Side-chain swaps in a minibinder against a Thermococcaceae DUF302 domain-containing protein

Target sequence: MHKYVKQVSLDFEEAERKFKDAIEKVGLKVVGEVMPSKKVKMKLNIDVPPYKILFICHPKYVYELMKMNKDIGALVPCHAFIYSDGEKACCIGVELPTKTLSFAGEEVVEYIKTAEEQLKQAVDMVAS

Starting binder sequence: SVVFFGVDFTNMTAEEVVQFLDNELDRLIKKFGMSKEQQRILREKMTILIIYVLHMLGDDDGLVKAIEEFLKLEKEENN

The predicted pose of the binder on its target:
């Protein structure tokens, strides 16, 4: 499995706020976001439950990975998910970069284990 | 400007963005000899990156097509 996902008993806006706060508290940074559910509603008039993707980076982590393997540059930002699973229930989750970057060699995987632990910790802080 | 890890997407069309990142996926699969599972994971990742780049470019029509592909991949993984 290449994702770490937990359900929380929060509405979407509260889950988003707490998850973004947790990401910063573990030492990572949200550098971008997109809300697919909003775009399909606006462009296609299709109602889907709220769904947001967060893009997560830290400059040192980006820099060190690019030094180790230049082939992974476009893949370096990690991503996270928040989606509604009912009126007062959401799922929050993160990509597991040790799975996404497993092709890039043992040095890369060993280095990014710390970032993966931070990502899991951010999820657990909200889901606890 | 939309620069992403050394690649300047600022003046690309949605089709050019998709083609560039699909070519990167194919290059990586070939260079590293990826398993079917690694290919599936990386394909999902590239679709997410396409979504982000098209969002930053303000290309809503391309963005919606990329989102539809992403949602299809999510459904297949969960089945």
């Amino acid at each position: 499995m290449h994702k770490y996902v937990k359900q929380v008993s929060l509405d979407f806006e509260e889950a988003e706020r707490k998850f973004k706060d947790a990401i910063e508290k573990v030492g990572l940074k949200v550098v971008g976001e997109v809300m697919p559910s909003k775009k399909v509603k606006m462009k296609l008039n299709i109602d889907v439950p709220p769904y947001k993707i967060l893009f997560i980076c830290h400059p040192k982590y980006v820099y060190e990975l690019m030094k180790m393997n230049k082939d992974i540059g476009a893949l370096v930002p990690c991503h996270a998910f928040i989606y509604s699973d009912g009126e007062k229930a959401c799922c929050i989750g993160v990509e597991l970069p040790t799975k996404t970057l497993s092709f890039a060699g043992e040095e890369v995987v060993e280095y990014i284990k710390t970032a993966e632990e931070q990502l899991k910790q951010a999820v657990d802080m909200v889901a606890s | 400007s939309v620069v992403f890890f050394g690649v300047d997407f600022t003046n690309m069309t949605a089709e050019e963005v998709v083609q560039f990142l699909d070519n990167e996926l194919d290059r990586l699969i070939k260079k590293f000899g990826m398993s079917k599972e690694q290919q599936r994971i990386l394909r999902e990742k590239m679709t997410i990156l396409i979504i982000y780049v098209l969002h930053m470019l303000g290309d809503d029509d391309g963005l919606v097509k990329a989102i539809e592909e992403f949602l299809k991949l999510e459904k297949e993984e969960n089945n």

The site on this DUF302 protein spans a helical patch around target D71, L75 and F103, strands carrying target K3, V34, I53 and F55, and a helix bearing target P36, K39, K43 and L44. The 79-residue binder meets it with three helices. All structures and binding outcomes here are computed, not measured.

Each variant is compared with the parent sequence, meaning the best design so far. Residues belong to the binder unless labelled as the target's.

1. How does predicted affinity change with F5V? Result: It holds steady, and the parent stays. In the opening loop, phenylalanine touches target V62, G73, V76 and P77, while valine touches target G73, A74 and P77. The large ring appears dispensable.

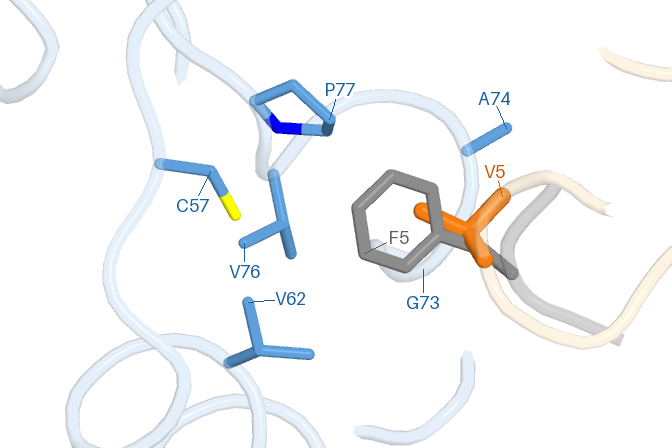
F5V near target G73, A74 and P77, with the old side chain gray, the new one orange and target residues blue. Dashes in these pictures mark polar contacts in a single prediction; a bond that most other predictions lack is treated as absent in the text.

2. Would you keep or drop the variant with F32N, I41L and E77R? Result: Predicted binding hardly shifts, so the parent stays. In helix 1, N32 retains target F103 but loses target D71. In helix 2, L41 loses target T100. In helix 3, R77 rests against target H2 without glutamate's hydrogen bond to it or salt bridge to target K3.

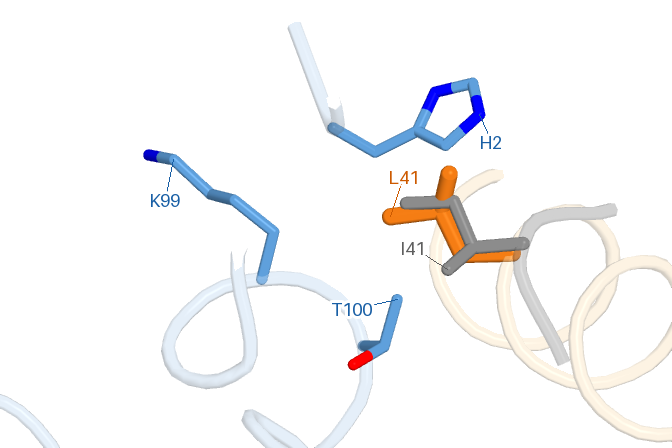
I41L beside target H2, K99 and T100.

3. Is there any binding penalty from M34L? Result: None is predicted, and no bonus either, so the parent stays. Both side chains lean on target F103 from a loop, suggesting that either hydrophobic shape serves.

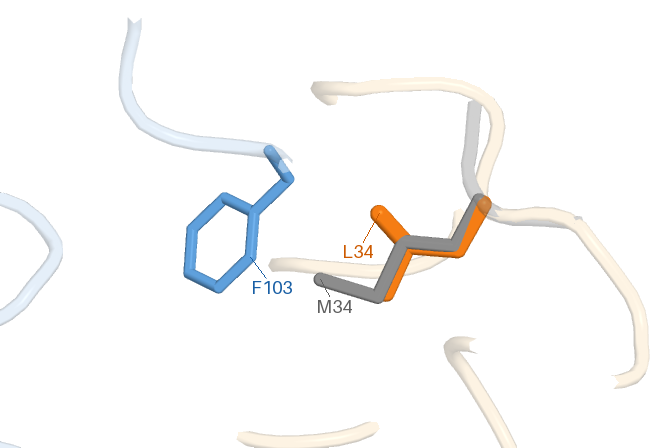
M34L beside target F103.

4. With D60G, D61E and E77Y, would the complex be more or less stable? Result: Less stable, as modelled, so the variant is dropped. Glycine removes the salt bridge from helix 3 to target K39, and Y77 loses the bonds to target H2 and K3. Position 61 has no lasting contact either way. Losing charge and placing flexible glycine in a helix may both hurt, though neither effect is isolated.

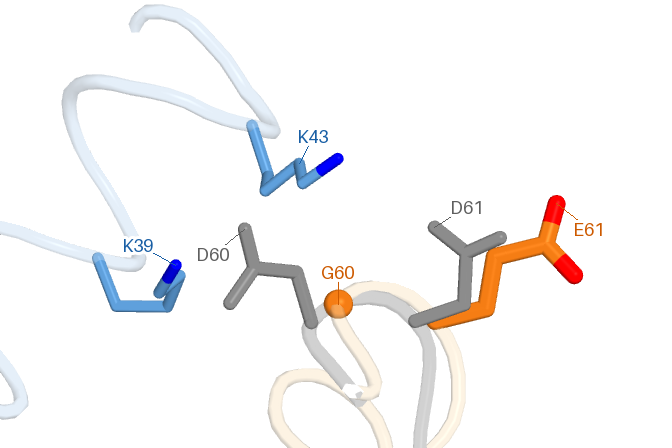
D60G and D61E with target K39 and K43.

5. Is L71Y likely to harm binding? Result: No, it is predicted to help, and it joins the parent sequence. Leucine at this helix 3 position makes no lasting target contact, whereas tyrosine reaches target P36. Aromatic rings sit well against proline, which may explain the gain.

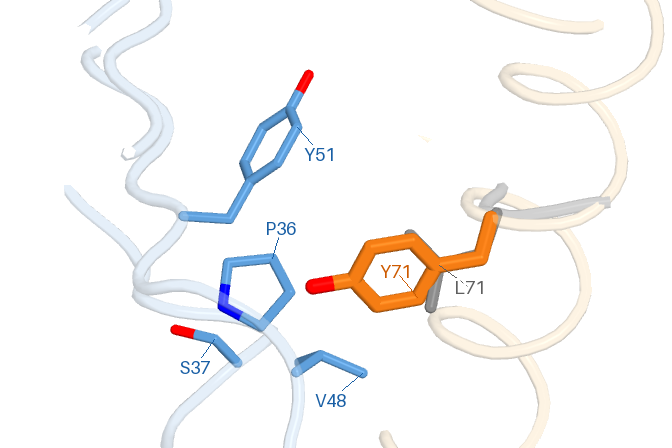
L71Y with target P36, S37, V48 and Y51.

6. What does I51F do to predicted affinity? Result: It falls, so I51 stays. This helix 2 side chain shifts from target V34 to target I53, while binder F70 loses target Y51 and I53. The added ring probably crowds F70 out of place.

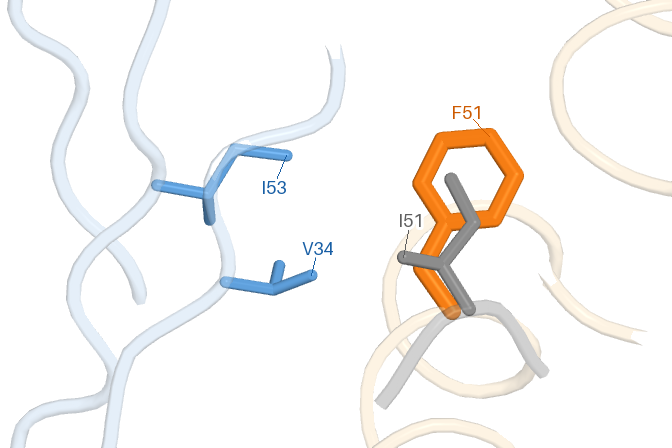
I51F with target V34 and I53.

7. Would you keep or drop the variant with F5G, F32Y and E68L? Result: Keep it; predicted binding improves, and all three swaps carry forward. Y32 preserves the ring's contacts and adds hydrogen bonds to target N69 and D71. In helix 3, L68 settles against target L44, a nonpolar partner that glutamate only grazes. G5 gives up most of that position's contact. The first two gains are plausible causes, but the credit cannot be divided here.

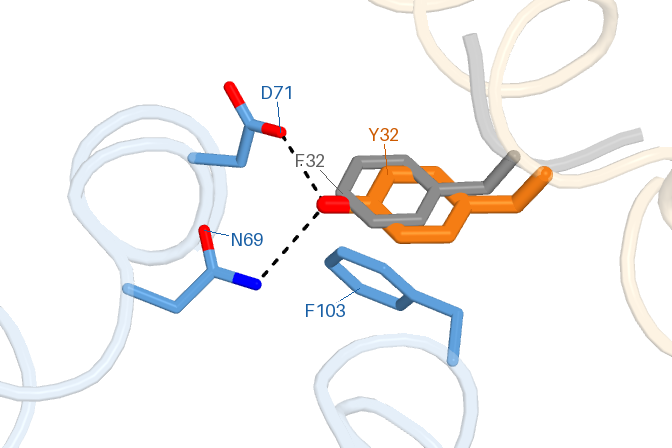
F32Y with target N69, D71 and F103.

8. Is there any binding penalty from E44M, Y52W and H55D? Result: Neither penalty nor bonus is predicted, and the parent stays. Along helix 2, M44 trades polar bonds with target H2 and K3 for contact with target M1. D55 loses the hydrogen bond to the target E33 backbone, while the larger W52 adds target V31 and G32. Gains and losses may cancel.

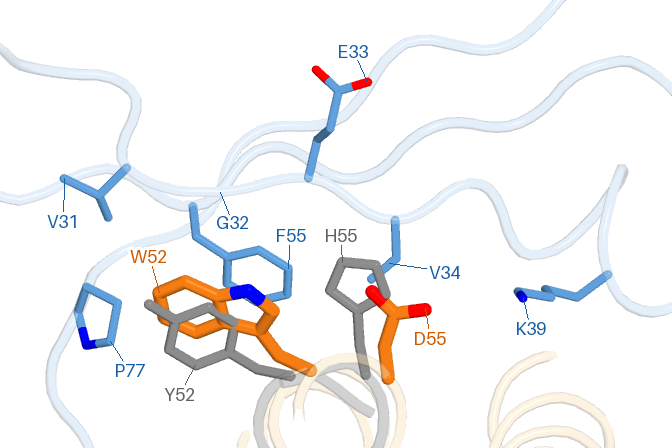
Y52W and H55D with target V31, G32, E33, V34, F55 and P77.

9. Would D60E, V64E and Y71H make the complex more or less stable? Result: Less stable in the prediction, so the variant is dropped. The salt bridge to target K43 passes from position 60 to E64, which lacks valine's contact with target K39 and L44. H71 touches target V40 but gives up tyrosine's contacts with target P36, V48 and the S37 backbone. Poorer nonpolar packing along helix 3 is a possible cause.

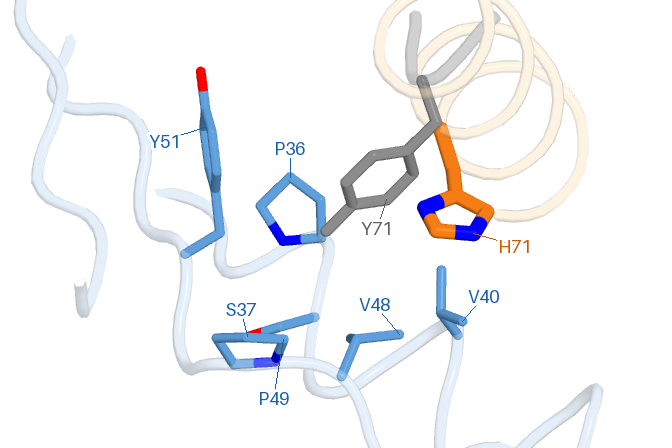
Y71H with target P36, S37, V40 and V48.

10. Is E44Y likely to harm binding? Result: No, it is predicted to be neutral, and the parent stays. Tyrosine lies against target H2 and K3 and hydrogen-bonds to the latter, apparently making up for glutamate's lost salt bridge.

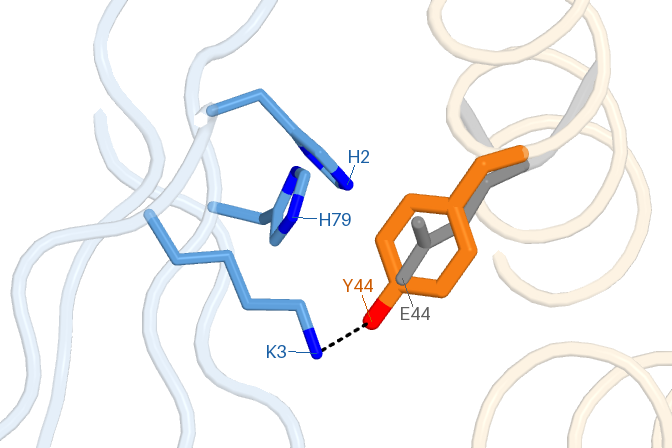
E44Y with target H2, K3 and H79.

11. How does predicted affinity respond to Y32H, F70A and E77R? Result: It falls, and the variant is dropped. H32 still bonds to target D71 but loses target N69. In helix 3, A70 is too short to reach target Y51 and I53, and R77 loses target K3. Since variant 2 tolerates E77R, the other swaps are the likelier causes.

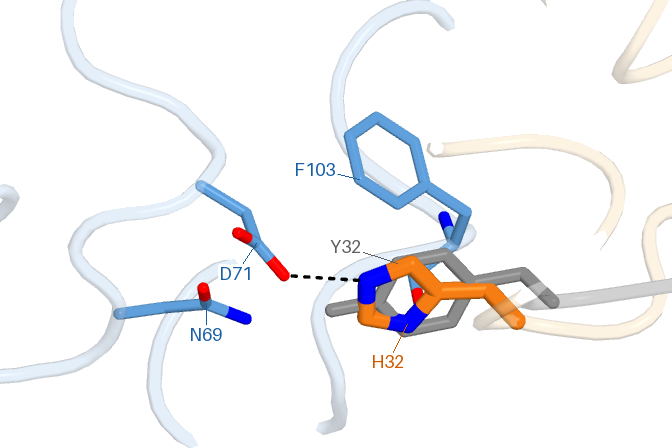
Y32H with target N69, D71 and F103.

12. Would you keep or drop I67L? Result: Drop it; predicted binding suffers. Both isomers touch target P36, K39 and V40 from helix 3, so these contacts do not explain the loss. Isoleucine's branching may simply fit better.

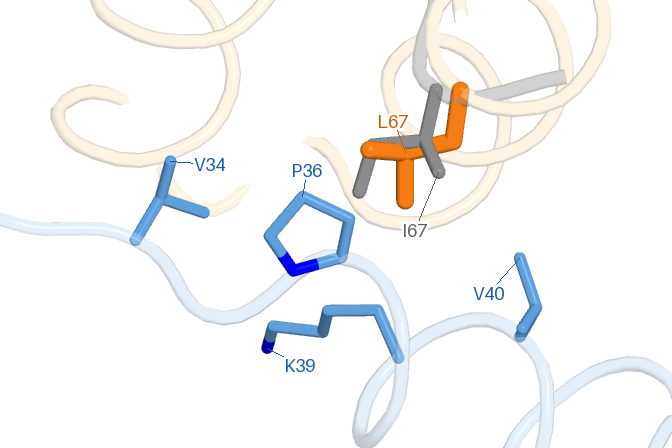
I67L with target V34, P36, K39 and V40.

13. Is there any binding penalty from L68I? Result: None is expected, nor any bonus, so L68 stays. Either side chain meets target L44, and this position seems less sensitive to branching than position 67.

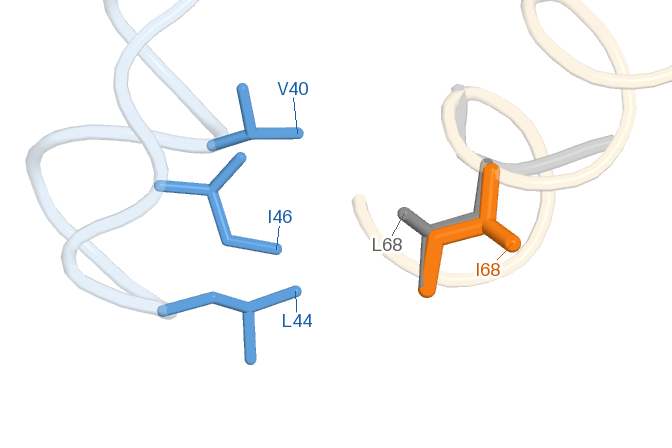
L68I with target V40, L44 and I46.

14. With Y32V, would the complex be more or less stable? Result: It is computed to be less stable, so Y32 stays. Valine retains target F103 but has no hydroxyl to bond with target N69 and D71. Binder L42 and K45 also lose contacts. This lone swap suggests that tyrosine's reach and polar tip matter.

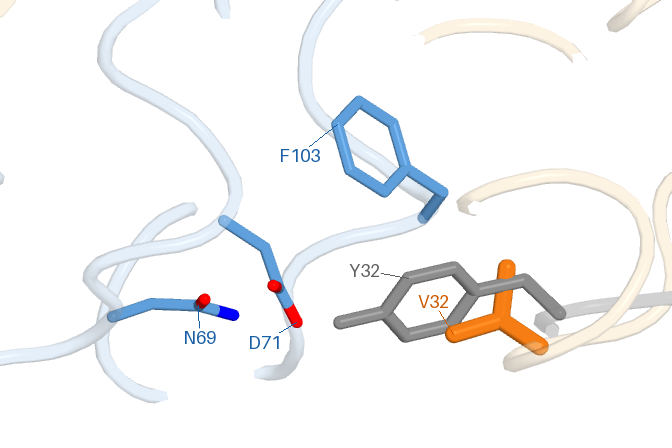
Y32V with target N69, D71 and F103.

15. Is K31T likely to harm binding? Result: No, the prediction is neutral, and the parent stays. Threonine loses a salt bridge from helix 1 to target D71, perhaps at little cost because R27 also pairs with that aspartate.

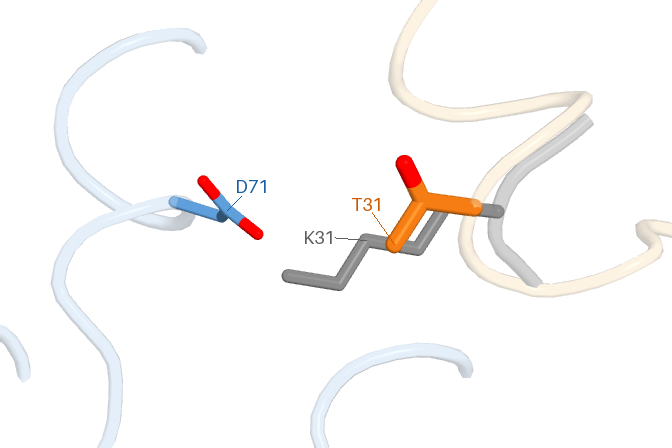
K31T with target D71.

16. What happens to predicted affinity with L21Y? Result: It rises, and the swap joins the parent sequence. Leucine in helix 1 has no lasting target contact, and tyrosine only brushes target A74. Binder F4 and L49 gain contact with target V76, so the benefit may be indirect.

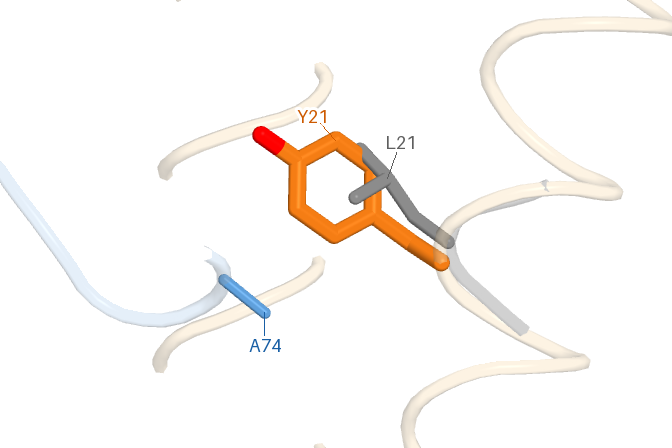
L21Y with target A74.

17. Would you keep or drop Q38T? Result: Either would do; predicted binding is about the same, and the parent stays. The shorter threonine loses hydrogen bonds from helix 2 to target S102 and the target T100 backbone, suggesting that they contribute little.

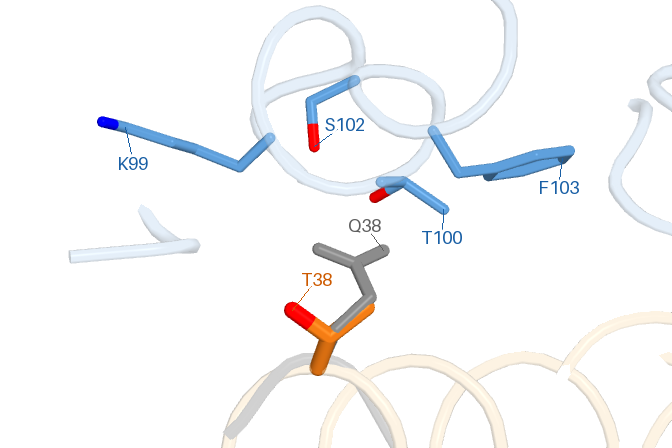
Q38T with target K99, T100, S102 and F103.

18. Is there any binding penalty from E77Q? Result: None is predicted, and no bonus, so the parent stays. Neutral glutamine gives up the salt bridge to target K3 and only skims target H2 and K3. The charge seems optional, possibly because E74 also pairs with that lysine.

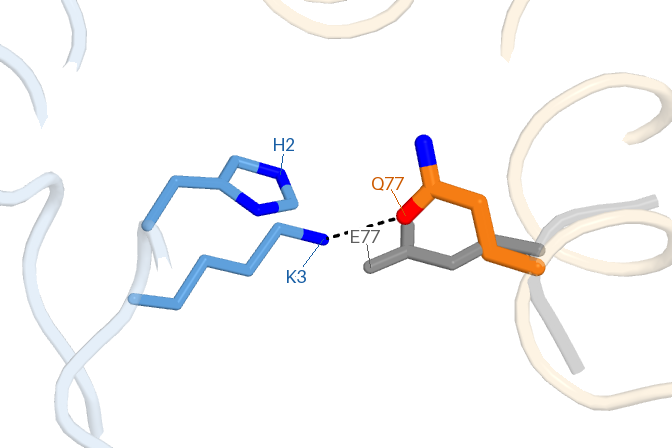
E77Q with target H2 and K3.

The best design carries F5G, L21Y, F32Y, E68L and L71Y. It is predicted to bind far better than the start, with a confidently modelled interface.

Final binder sequence: SVVFGGVDFTNMTAEEVVQFYDNELDRLIKKYGMSKEQQRILREKMTILIIYVLHMLGDDDGLVKAILEFYKLEKEENN

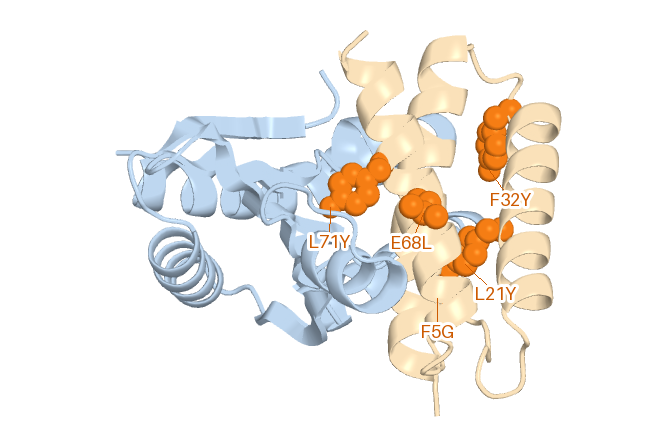
The final complex, with the target pale blue, the binder pale orange and side chains that differ from the start as orange spheres.

Against this target, the predictions favor tyrosine at position 71 against target P36, at position 32 between target N69, D71 and F103, and at position 21 near target A74. They also favor a closely fitted nonpolar face: isoleucine at 51 and 67, leucine or isoleucine at 68 and, judging from combined swaps, V64 and F70, with acidic D60 facing target K39 and K43. L28, L42, M46, I48 and L49 supply further modelled packing, and K45 pairs with target E95, though none of these is varied.

Positions 5, 31, 34, 38, 44 and 77 each tolerate a lone swap, even where a salt bridge or hydrogen bond is lost. The predictions argue against phenylalanine at 51, leucine at 67 and valine at 32, and against combinations that replace D60, F70 or Y71.